# Tuning a nanobody against a DUF4183 domain-containing protein

Target, a DUF4183 domain-containing protein: MAYVKDYDLYIRQKVGPSLPGTGLGNVTLEILGGADGINKIFQLSAPANFLQLYKNGLFMTPGPDYDYVFDGSTITFNEPPGAGAVITALCWRV

Starting nanobody, numbered sequentially along the chain: DVQLQASGGGSVQAGGSLRLSCVASQNILDFKTSGWYRQVPGSQRERVALIAGDSTNYAGSVEGRFTISRDNAKNSIYLQMNNLKPEDSAVYYCRAFYYTLYWGQGTQVTVSS

Modelled complex:
Amino acid sequence: MAYVKDYDLYIRQKVGPSLPGTGLGNVTLEILGGADGINKIFQLSAPANFLQLYKNGLFMTPGPDYDYVFDGSTITFNEPPGAGAVITALCWRV
Amino acid sequence: DVQLQASGGGSVQAGGSLRLSCVASQNILDFKTSGWYRQVPGSQRERVALIAGDSTNYAGSVEGRFTISRDNAKNSIYLQMNNLKPEDSAVYYCRAFYYTLYWGQGTQVTVSS
């Protein structure tokens, strides 16, 4: 453990960024299965207020005219991801 | 504005079948995802079946028993429900999504043991 000399930084380490109920809520990352070159529809494990979606590490652009739409639980790609694509969802829940 | 009209609910004995219909006021192909949700009193609406293009998606509890389909000429989606169980009793809602969610009025399905 690195020693923190600044008292303000020492206090922040003791209380930590994990304190609940003050803005952001829970942030999770999950890898979604089902990319087979045909399937457009992917489900989160639980509803989320907001997400960032990545296909093989590339940020996907939300919107009906872009890469996918998201309704809070379901992700629908405009074009089915290729077989073996790694779909990663970074989700915010409040 | 988009209007969705759901119909086809009713009462059946366990093991029976029903077919739900939902007619959209505009071209159903304009939506990115369409489908069916259900709700029992005191619970949140839960996904039953979704369709997007040729892709379909089912809740695990209904897979193999329910089939979603689309008739583009009639601007309609359907839910064929076979081998119904008492646990399937709920108000069924059709839903369409593009930029926002559009919900139809519910149709009651009641399955007696």
């Amino acid at each position: 453990m690195a020693y923190v000399k600044d008292y303000d930084l020492y206090i922040r380490q003791k209380v930590g960024p994990s304190l609940p109920g003050t803005g952001l809520g829970n942030v999770t990352l999950e890898i979604l299965g089902g990319a087979d070159g045909i399937n457009k529809i992917f489900q989160l494990s639980a509803p989320a207020n907001f997400l960032q979606l990545y296909k093989n590490g590339l940020f996907m652009t939300p919107g009906p005219d872009y890469d996918y739409v998201f309704d809070g639980s379901t992700i629908t790609f405009n074009e089915p991801p290729g077989a073996g694509a790694v779909i990663t969802a970074l989700c915010w829940r409040v | 504005d988009v209007q969705l009209q759901a119909s086809g609910g009713g009462s059946v004995q366990a093991g029976g079948s029903l077919r739900l219909s939902c007619v959209a006021s505009q071209n159903i192909l304009d939506f990115k995802t369409s489908g069916w949700y259900r709700q029992v009193p005191g619970s949140q609406r839960e996904r039953v079946a979704l369709i997007a293009g040729d892709s379909t998606n089912y809740a695990g509890s209904v897979e193999g028993r329910f089939t979603i389909s689309r008739d583009n000429a009639k601007n309609s989606i359907y839910l064929q429900m076979n081998n119904l169980k008492p646990e399937d009793s709920a108000v069924y809602y059709c839903r369409a999504f593009y930029y926002t969610l559009y919900w139809g009025q519910g149709t009651q399905v009641t399955v007696s043991s």

Every structure and outcome here is a computed prediction, not a measurement.

## Trial 1

Q: What is the call on T100E in CDR3: keep, cut, or indifferent?

A: Indifferent; predicted binding is flat. Neither threonine nor glutamate keeps in touch with the target here, which probably explains why the added charge matters little. The starting design remains the template, the running best on which each trial builds.

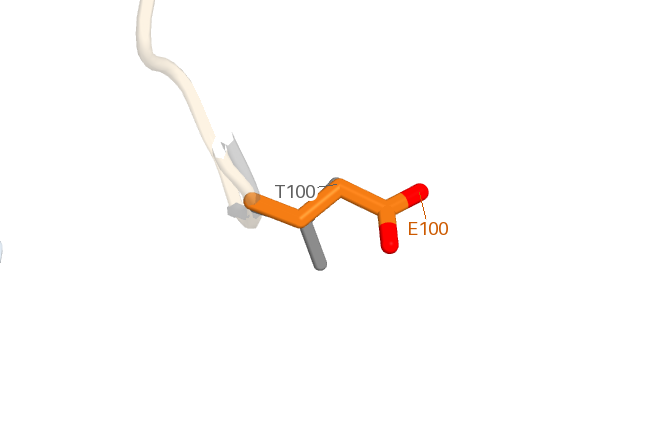
T100E, with the old side chain gray and the new one orange; target residues, blue in close-ups, are too distant to appear. Throughout, dashed lines are the polar contacts of just the one model drawn; the text follows the consensus of the predictions, so the two can differ.

## Trial 2

Q: Should I expect L29S/F97I/L101I to leave binding intact, or change it?

A: Expect a change for the better, making this the template. In CDR3, Phe97 rests against target Val69, Phe70 and Asp71, whereas the smaller Ile97 only grazes Val69 and Asp71. Binder position 101 still brushes Asp71, and CDR1 position 29 stays off the interface. Meanwhile, binder Tyr99 gains contact with target Asp65 and binder Tyr98 loses its packing against target Pro64. CDR3 may settle more favorably, but no single swap can take the credit.

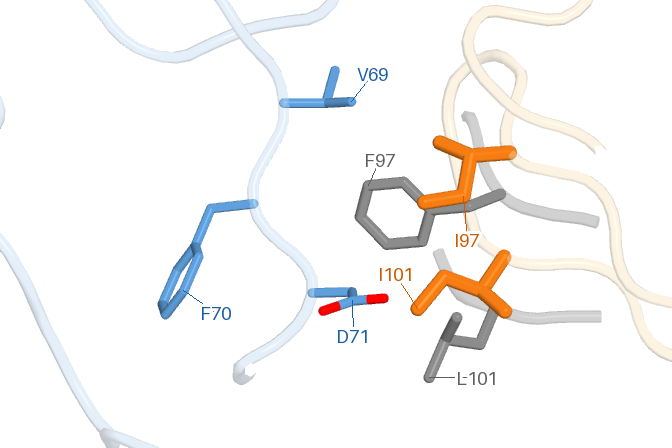
F97I/L101I beside target Val69, Phe70 and Asp71.

## Trial 3

Q: Does I51L/A52P/I97L weaken the interaction with the target?

A: Yes, predicted binding falls sharply, so the template stands. In its CDR2, Ala52 lies against target Ile41 and Ile51 skims it, while CDR3's Ile97 lightly touches target Val69 and Asp71. The variant cannot be placed reliably, leaving its contacts unknown. Proline restricts the backbone and could distort CDR2, though the other swaps may contribute.

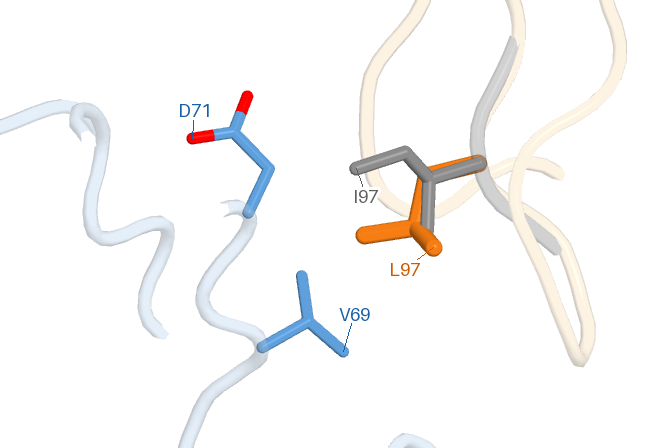
I97L, overlaid on the template's pose, near target Val69 and Asp71.

## Trial 4

Q: Keep, cut, or indifferent on T33S/L50V/G53S?

A: Cut; modelled binding is far worse. In the template, CDR1's Thr33 hydrogen-bonds to target Thr76. In CDR2, Leu50 covers target Ile41 and Thr74, and Gly53 grazes target Lys40. The variant has no dependable pose. Shortening binder residues 33 and 50 might leave gaps over the target's strands, but neither swap is tested alone.

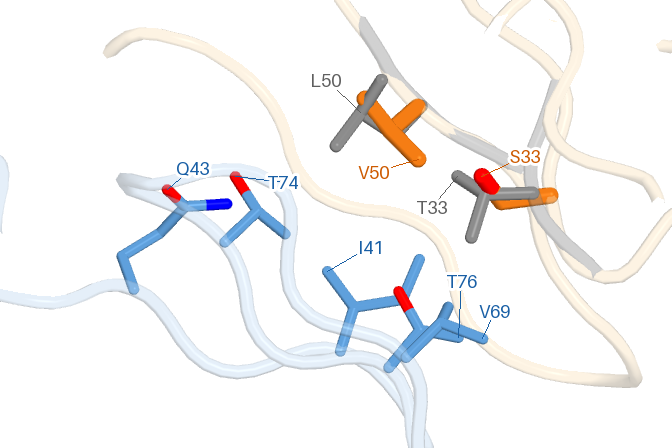
T33S/L50V on the template's pose, with target Ile41, Thr74 and Thr76.

## Trial 5

Q: Is I101R likely to leave binding intact, or change it?

A: The prediction changes greatly for the worse, and the swap is dropped. CDR3's Ile101 only brushes target Asp71, and although arginine could in principle pair with that acid, no trustworthy complex emerges. So faint an original contact does not explain so large a loss.

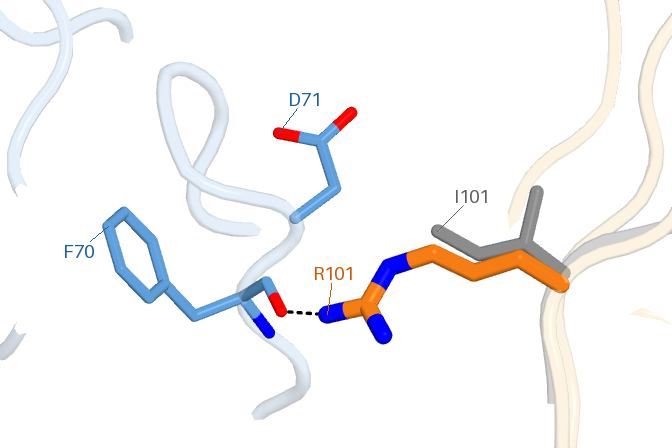
I101R near target Phe70 and Asp71.

## Trial 6

Q: Does T33V weaken the interaction?

A: No, it is predicted to tighten, and this becomes the template. CDR1's Thr33 hydrogen-bonds to target Thr76, whereas Val33 packs against it. Valine has nearly threonine's shape, with a methyl replacing the hydroxyl. Burying a hydroxyl costs its bonds to water, so a nonpolar group may suit this spot better.

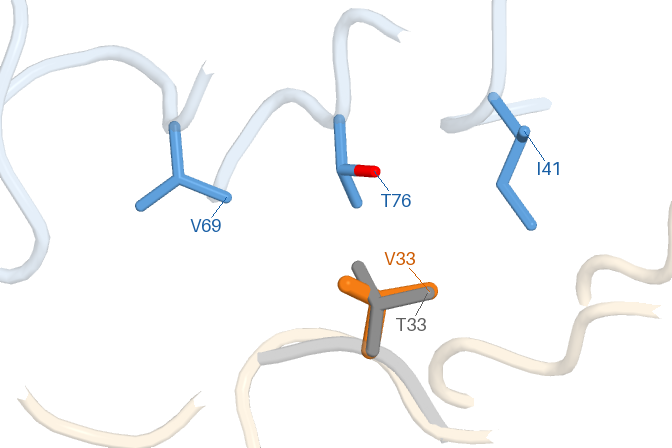
T33V among target Ile41, Val69 and Thr76.

## Trial 7

Q: What is the call on K32P: keep, cut, or indifferent?

A: Indifferent; computed binding hardly moves, and the template retains Lys32 in CDR1. Proline preserves the packing against target Pro64 and Val69 but cannot donate lysine's hydrogen bond to the Pro64 backbone. Binder Tyr98 gains packing against Pro64, while target Gln43 loses its hydrogen bond with binder Arg47 and its packing with binder Asn57. Gains and losses may offset each other.

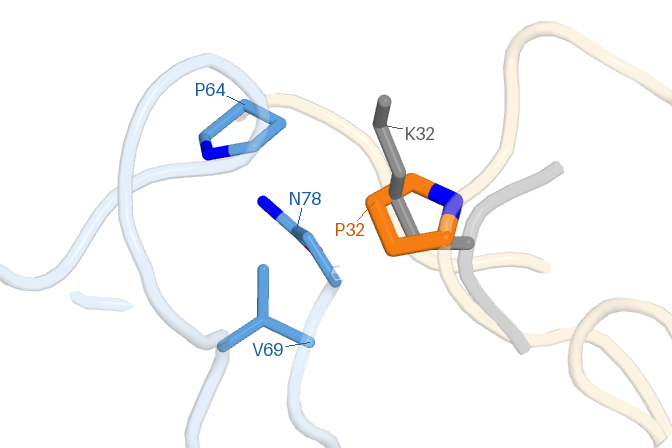
K32P beside target Pro64, Val69 and Asn78.

## Trial 8

Q: Should I expect I97M/Y98G/T100E, all in CDR3, to preserve binding or change it?

A: Expect an improvement; all three swaps enter the template. Where Ile97 leans on target Val69, the longer, flexible Met97 also reaches Phe70 and Asp71. Tyr98 grazes target Pro64, its replacement Gly98 grazes Pro64 and Val69, and position 100 still makes no lasting contact. Elsewhere, binder Lys32 picks up target Asn78 and binder Ser55 stops packing against target Ile41. Methionine's reach is a plausible cause, though it is not isolated.

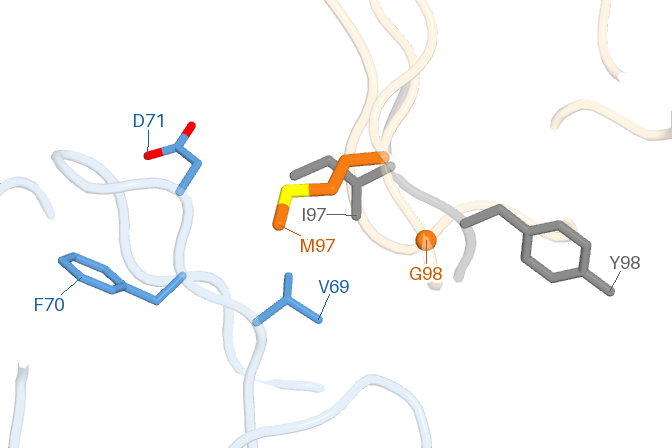
I97M/Y98G with target Val69, Phe70 and Asp71.

## Trial 9

Q: Does I51Y/A52L/R95F loosen the nanobody's hold?

A: Yes, the predicted hold is much weaker, and the template stays. Its Ile51 skims target Ile41, its Ala52 nestles against target Lys40 and Ile41, and its CDR3 Arg95 forms a salt bridge with target Asp71. The variant's placement is uncertain. Phenylalanine cannot make that bridge, and the larger CDR2 residues may add crowding.

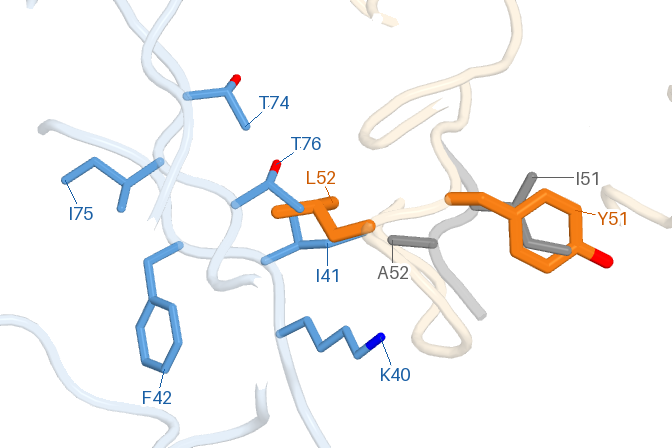
I51Y/A52L on the template's pose, near target Lys40, Ile41 and Thr76.

## Trial 10

Q: Keep, cut, or indifferent on A52L/S55W/G98Q?

A: Cut; predicted binding worsens greatly. The template's Ser55, in CDR2, fits against target Asn39 and Lys40, hydrogen-bonding to Asn39 and the Lys40 backbone. Binder Ala52 also meets Lys40, while Gly98 skims target Pro64 and Val69. No convincing pose survives the swaps. Each adds bulk, which the close fit around CDR2 may not accommodate.

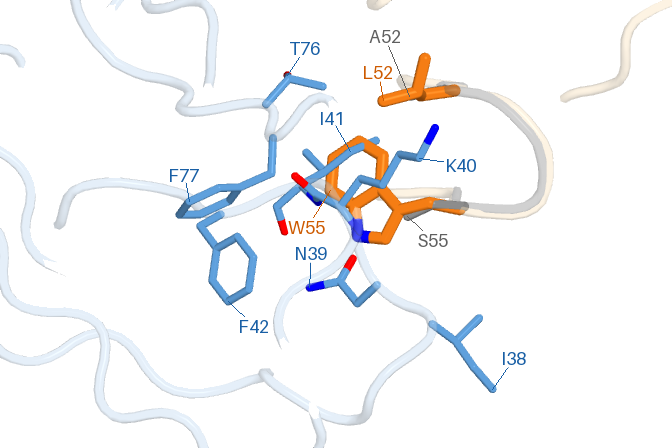
A52L/S55W on the template's pose, beside target Asn39, Lys40 and Ile41.

## Trial 11

Q: Will S55Y/N57Y/R95K leave binding intact, or change it?

A: Modelled binding becomes far poorer, so the swaps are discarded. They replace Ser55, bonded to the target's Asn39–Lys40 loop; CDR2's Asn57, which touches target Ile41 and hydrogen-bonds to Gln43; and Arg95, paired with target Asp71. The new contacts cannot be read reliably. The tyrosines may be too large, or lysine, though still positive, may lack arginine's reach and bonding geometry.

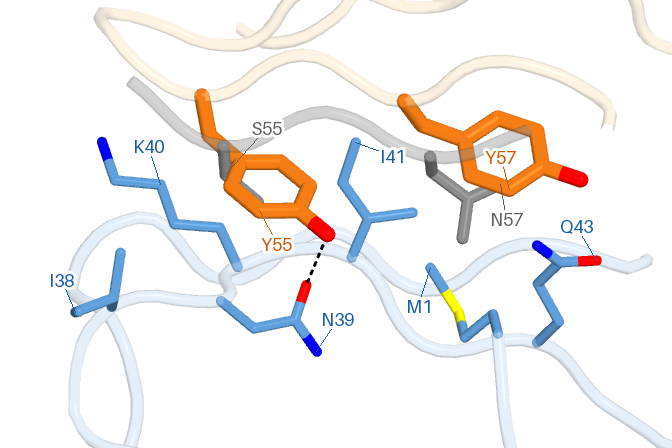
S55Y/N57Y with target Asn39, Lys40, Ile41 and Gln43.

## Trial 12

Q: Does R95E weaken the interaction?

A: Yes, drastically in the prediction, so Arg95 stays. The swap trades the salt-bridge partner of target Asp71 for another negative charge, and no credible binding arrangement remains. This lone swap shows that binder position 95 matters, probably through the lost bridge, the added repulsion, or both.

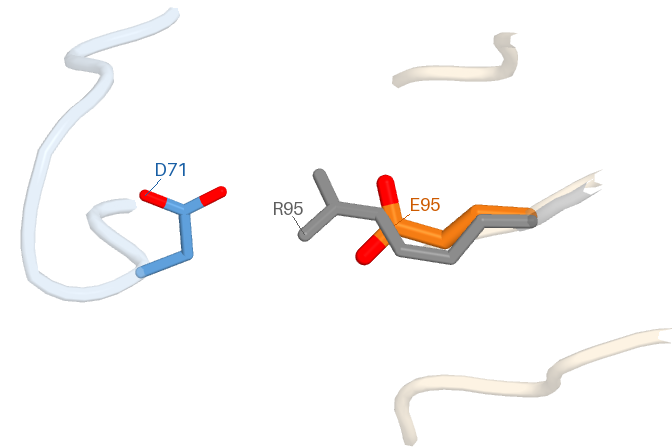
R95E on the template's pose, with target Asp71.

## Trial 13

Q: What is the call on A52I/S55H/I101L: keep, cut, or indifferent?

A: Cut; expected binding drops steeply. The template's Ala52 and Ser55 hug the target from Asn39 to Ile41, and its Ile101 just reaches target Asp71; the variant finds no clear position. Since the starting design accommodates Leu101, the bulkier CDR2 residues are the likelier cause.

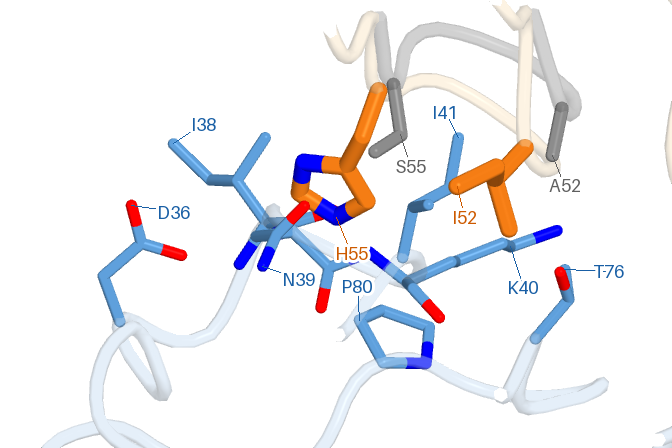
A52I/S55H on the template's pose, near target Asn39, Lys40 and Ile41.

## Trial 14

Q: Should I expect I51E/A52G/Y99R to leave binding intact, or change it?

A: Expect much worse binding; the template is unchanged. Its Tyr99, in CDR3, lies against target Pro64 and Asp65 and hydrogen-bonds to the latter, while its Ala52 and, faintly, Ile51 meet target Ile41. The variant's pose is too uncertain to interpret. Losing the aromatic ring, removing alanine's methyl or charging a hydrophobic position could each contribute.

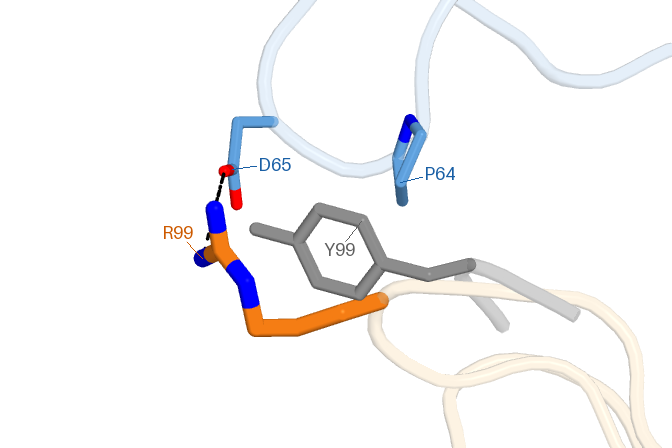
Y99R beside target Pro64 and Asp65.

## Trial 15

Q: Does V33L/A52L/N57H weaken the interaction?

A: Yes, the computed interaction is far weaker, and nothing carries forward. In the template, Val33 meets target Thr76, Ala52 meets target Lys40 and Ile41, and Asn57 bonds to target Gln43. With all three enlarged, no reliable complex is predicted. Crowding is plausible, but cannot be pinned on one swap.

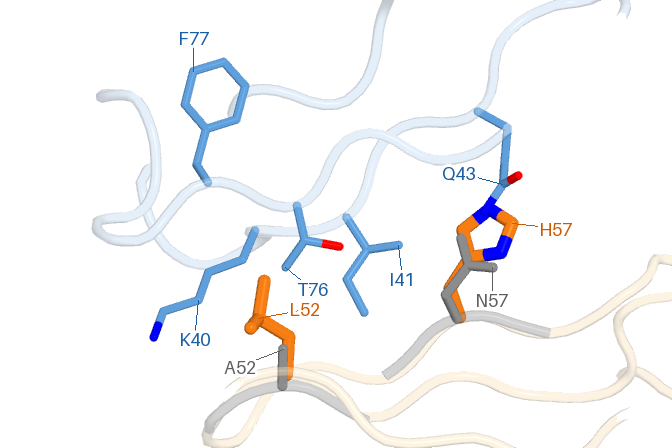
A52L/N57H on the template's pose, with target Lys40, Ile41 and Gln43.

## Trial 16

Q: Keep, cut, or indifferent on S29L/V33T/G98Y?

A: Cut; predicted binding worsens. Binder position 29 stays off the interface, and Thr33 packs against target Thr76 as valine does. Tyr98 replaces glycine's light touch with packing against target Pro64 and a hydrogen bond to Asp65, but binder Tyr99 loses its Asp65 packing. Binder Ser55 trades its bond to target Asn39 for one to the Ile38 backbone and gains contact with Ile41. Undoing the favorable T33V may explain the decline, though the effects are mixed together.

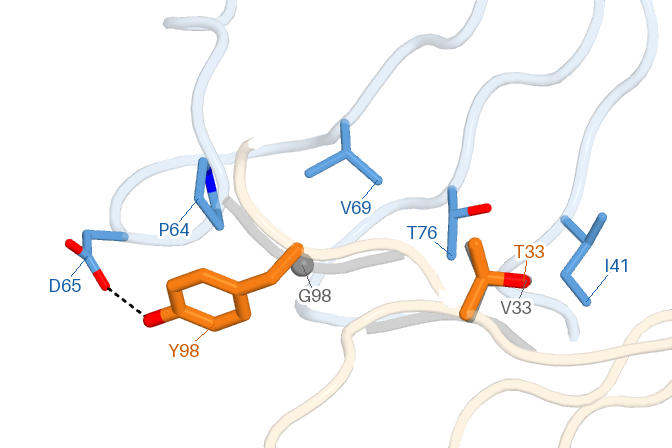
V33T/G98Y with target Pro64, Asp65 and Thr76.

## The final design

The best design comes from trial 8. It carries L29S/T33V/F97M/Y98G/T100E/L101I, has a confidently modelled interface, and is predicted to bind far better than the start.

Final sequence: DVQLQASGGGSVQAGGSLRLSCVASQNISDFKVSGWYRQVPGSQRERVALIAGDSTNYAGSVEGRFTISRDNAKNSIYLQMNNLKPEDSAVYYCRAMGYEIYWGQGTQVTVSS

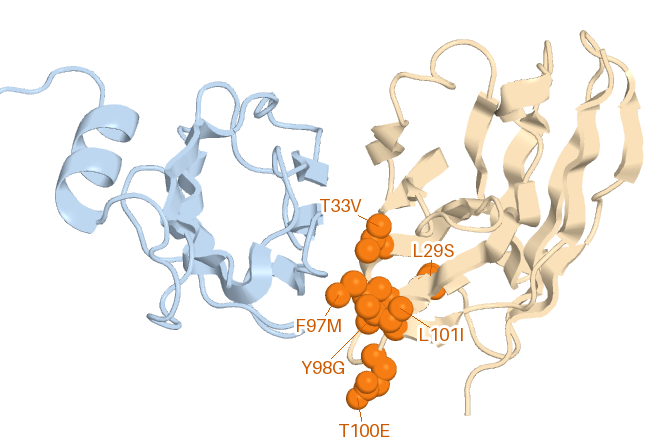
The final complex, with the target pale blue, the binder pale orange and side chains that differ from the start as orange spheres.

## What this target wants

The predictions favor nonpolar side chains of fitting size over the target's strands: binder Val33 on target Thr76, Leu50 on Ile41 and Thr74, and Met97 across Val69 and Phe70. They also favor a positive partner for target Asp71, supplied by binder Arg95. Single swaps support Val33 and Arg95 most directly.

Around these, the favored binder keeps a small Ala52 against target Lys40 and Ile41, a compact, polar Ser55 bonding to target Asn39 and Lys40, and Asn57 and framework Arg47 bonding to target Gln43. Binder Lys32 and the aromatic Tyr99 cover the target's Pro64–Asp65 loop, with proline serving about equally well at position 32.

The predictions argue against glutamate at binder position 95 and arginine at 101. They also disfavor added bulk at 52, 55 and 57, although that evidence comes entirely from combined swaps.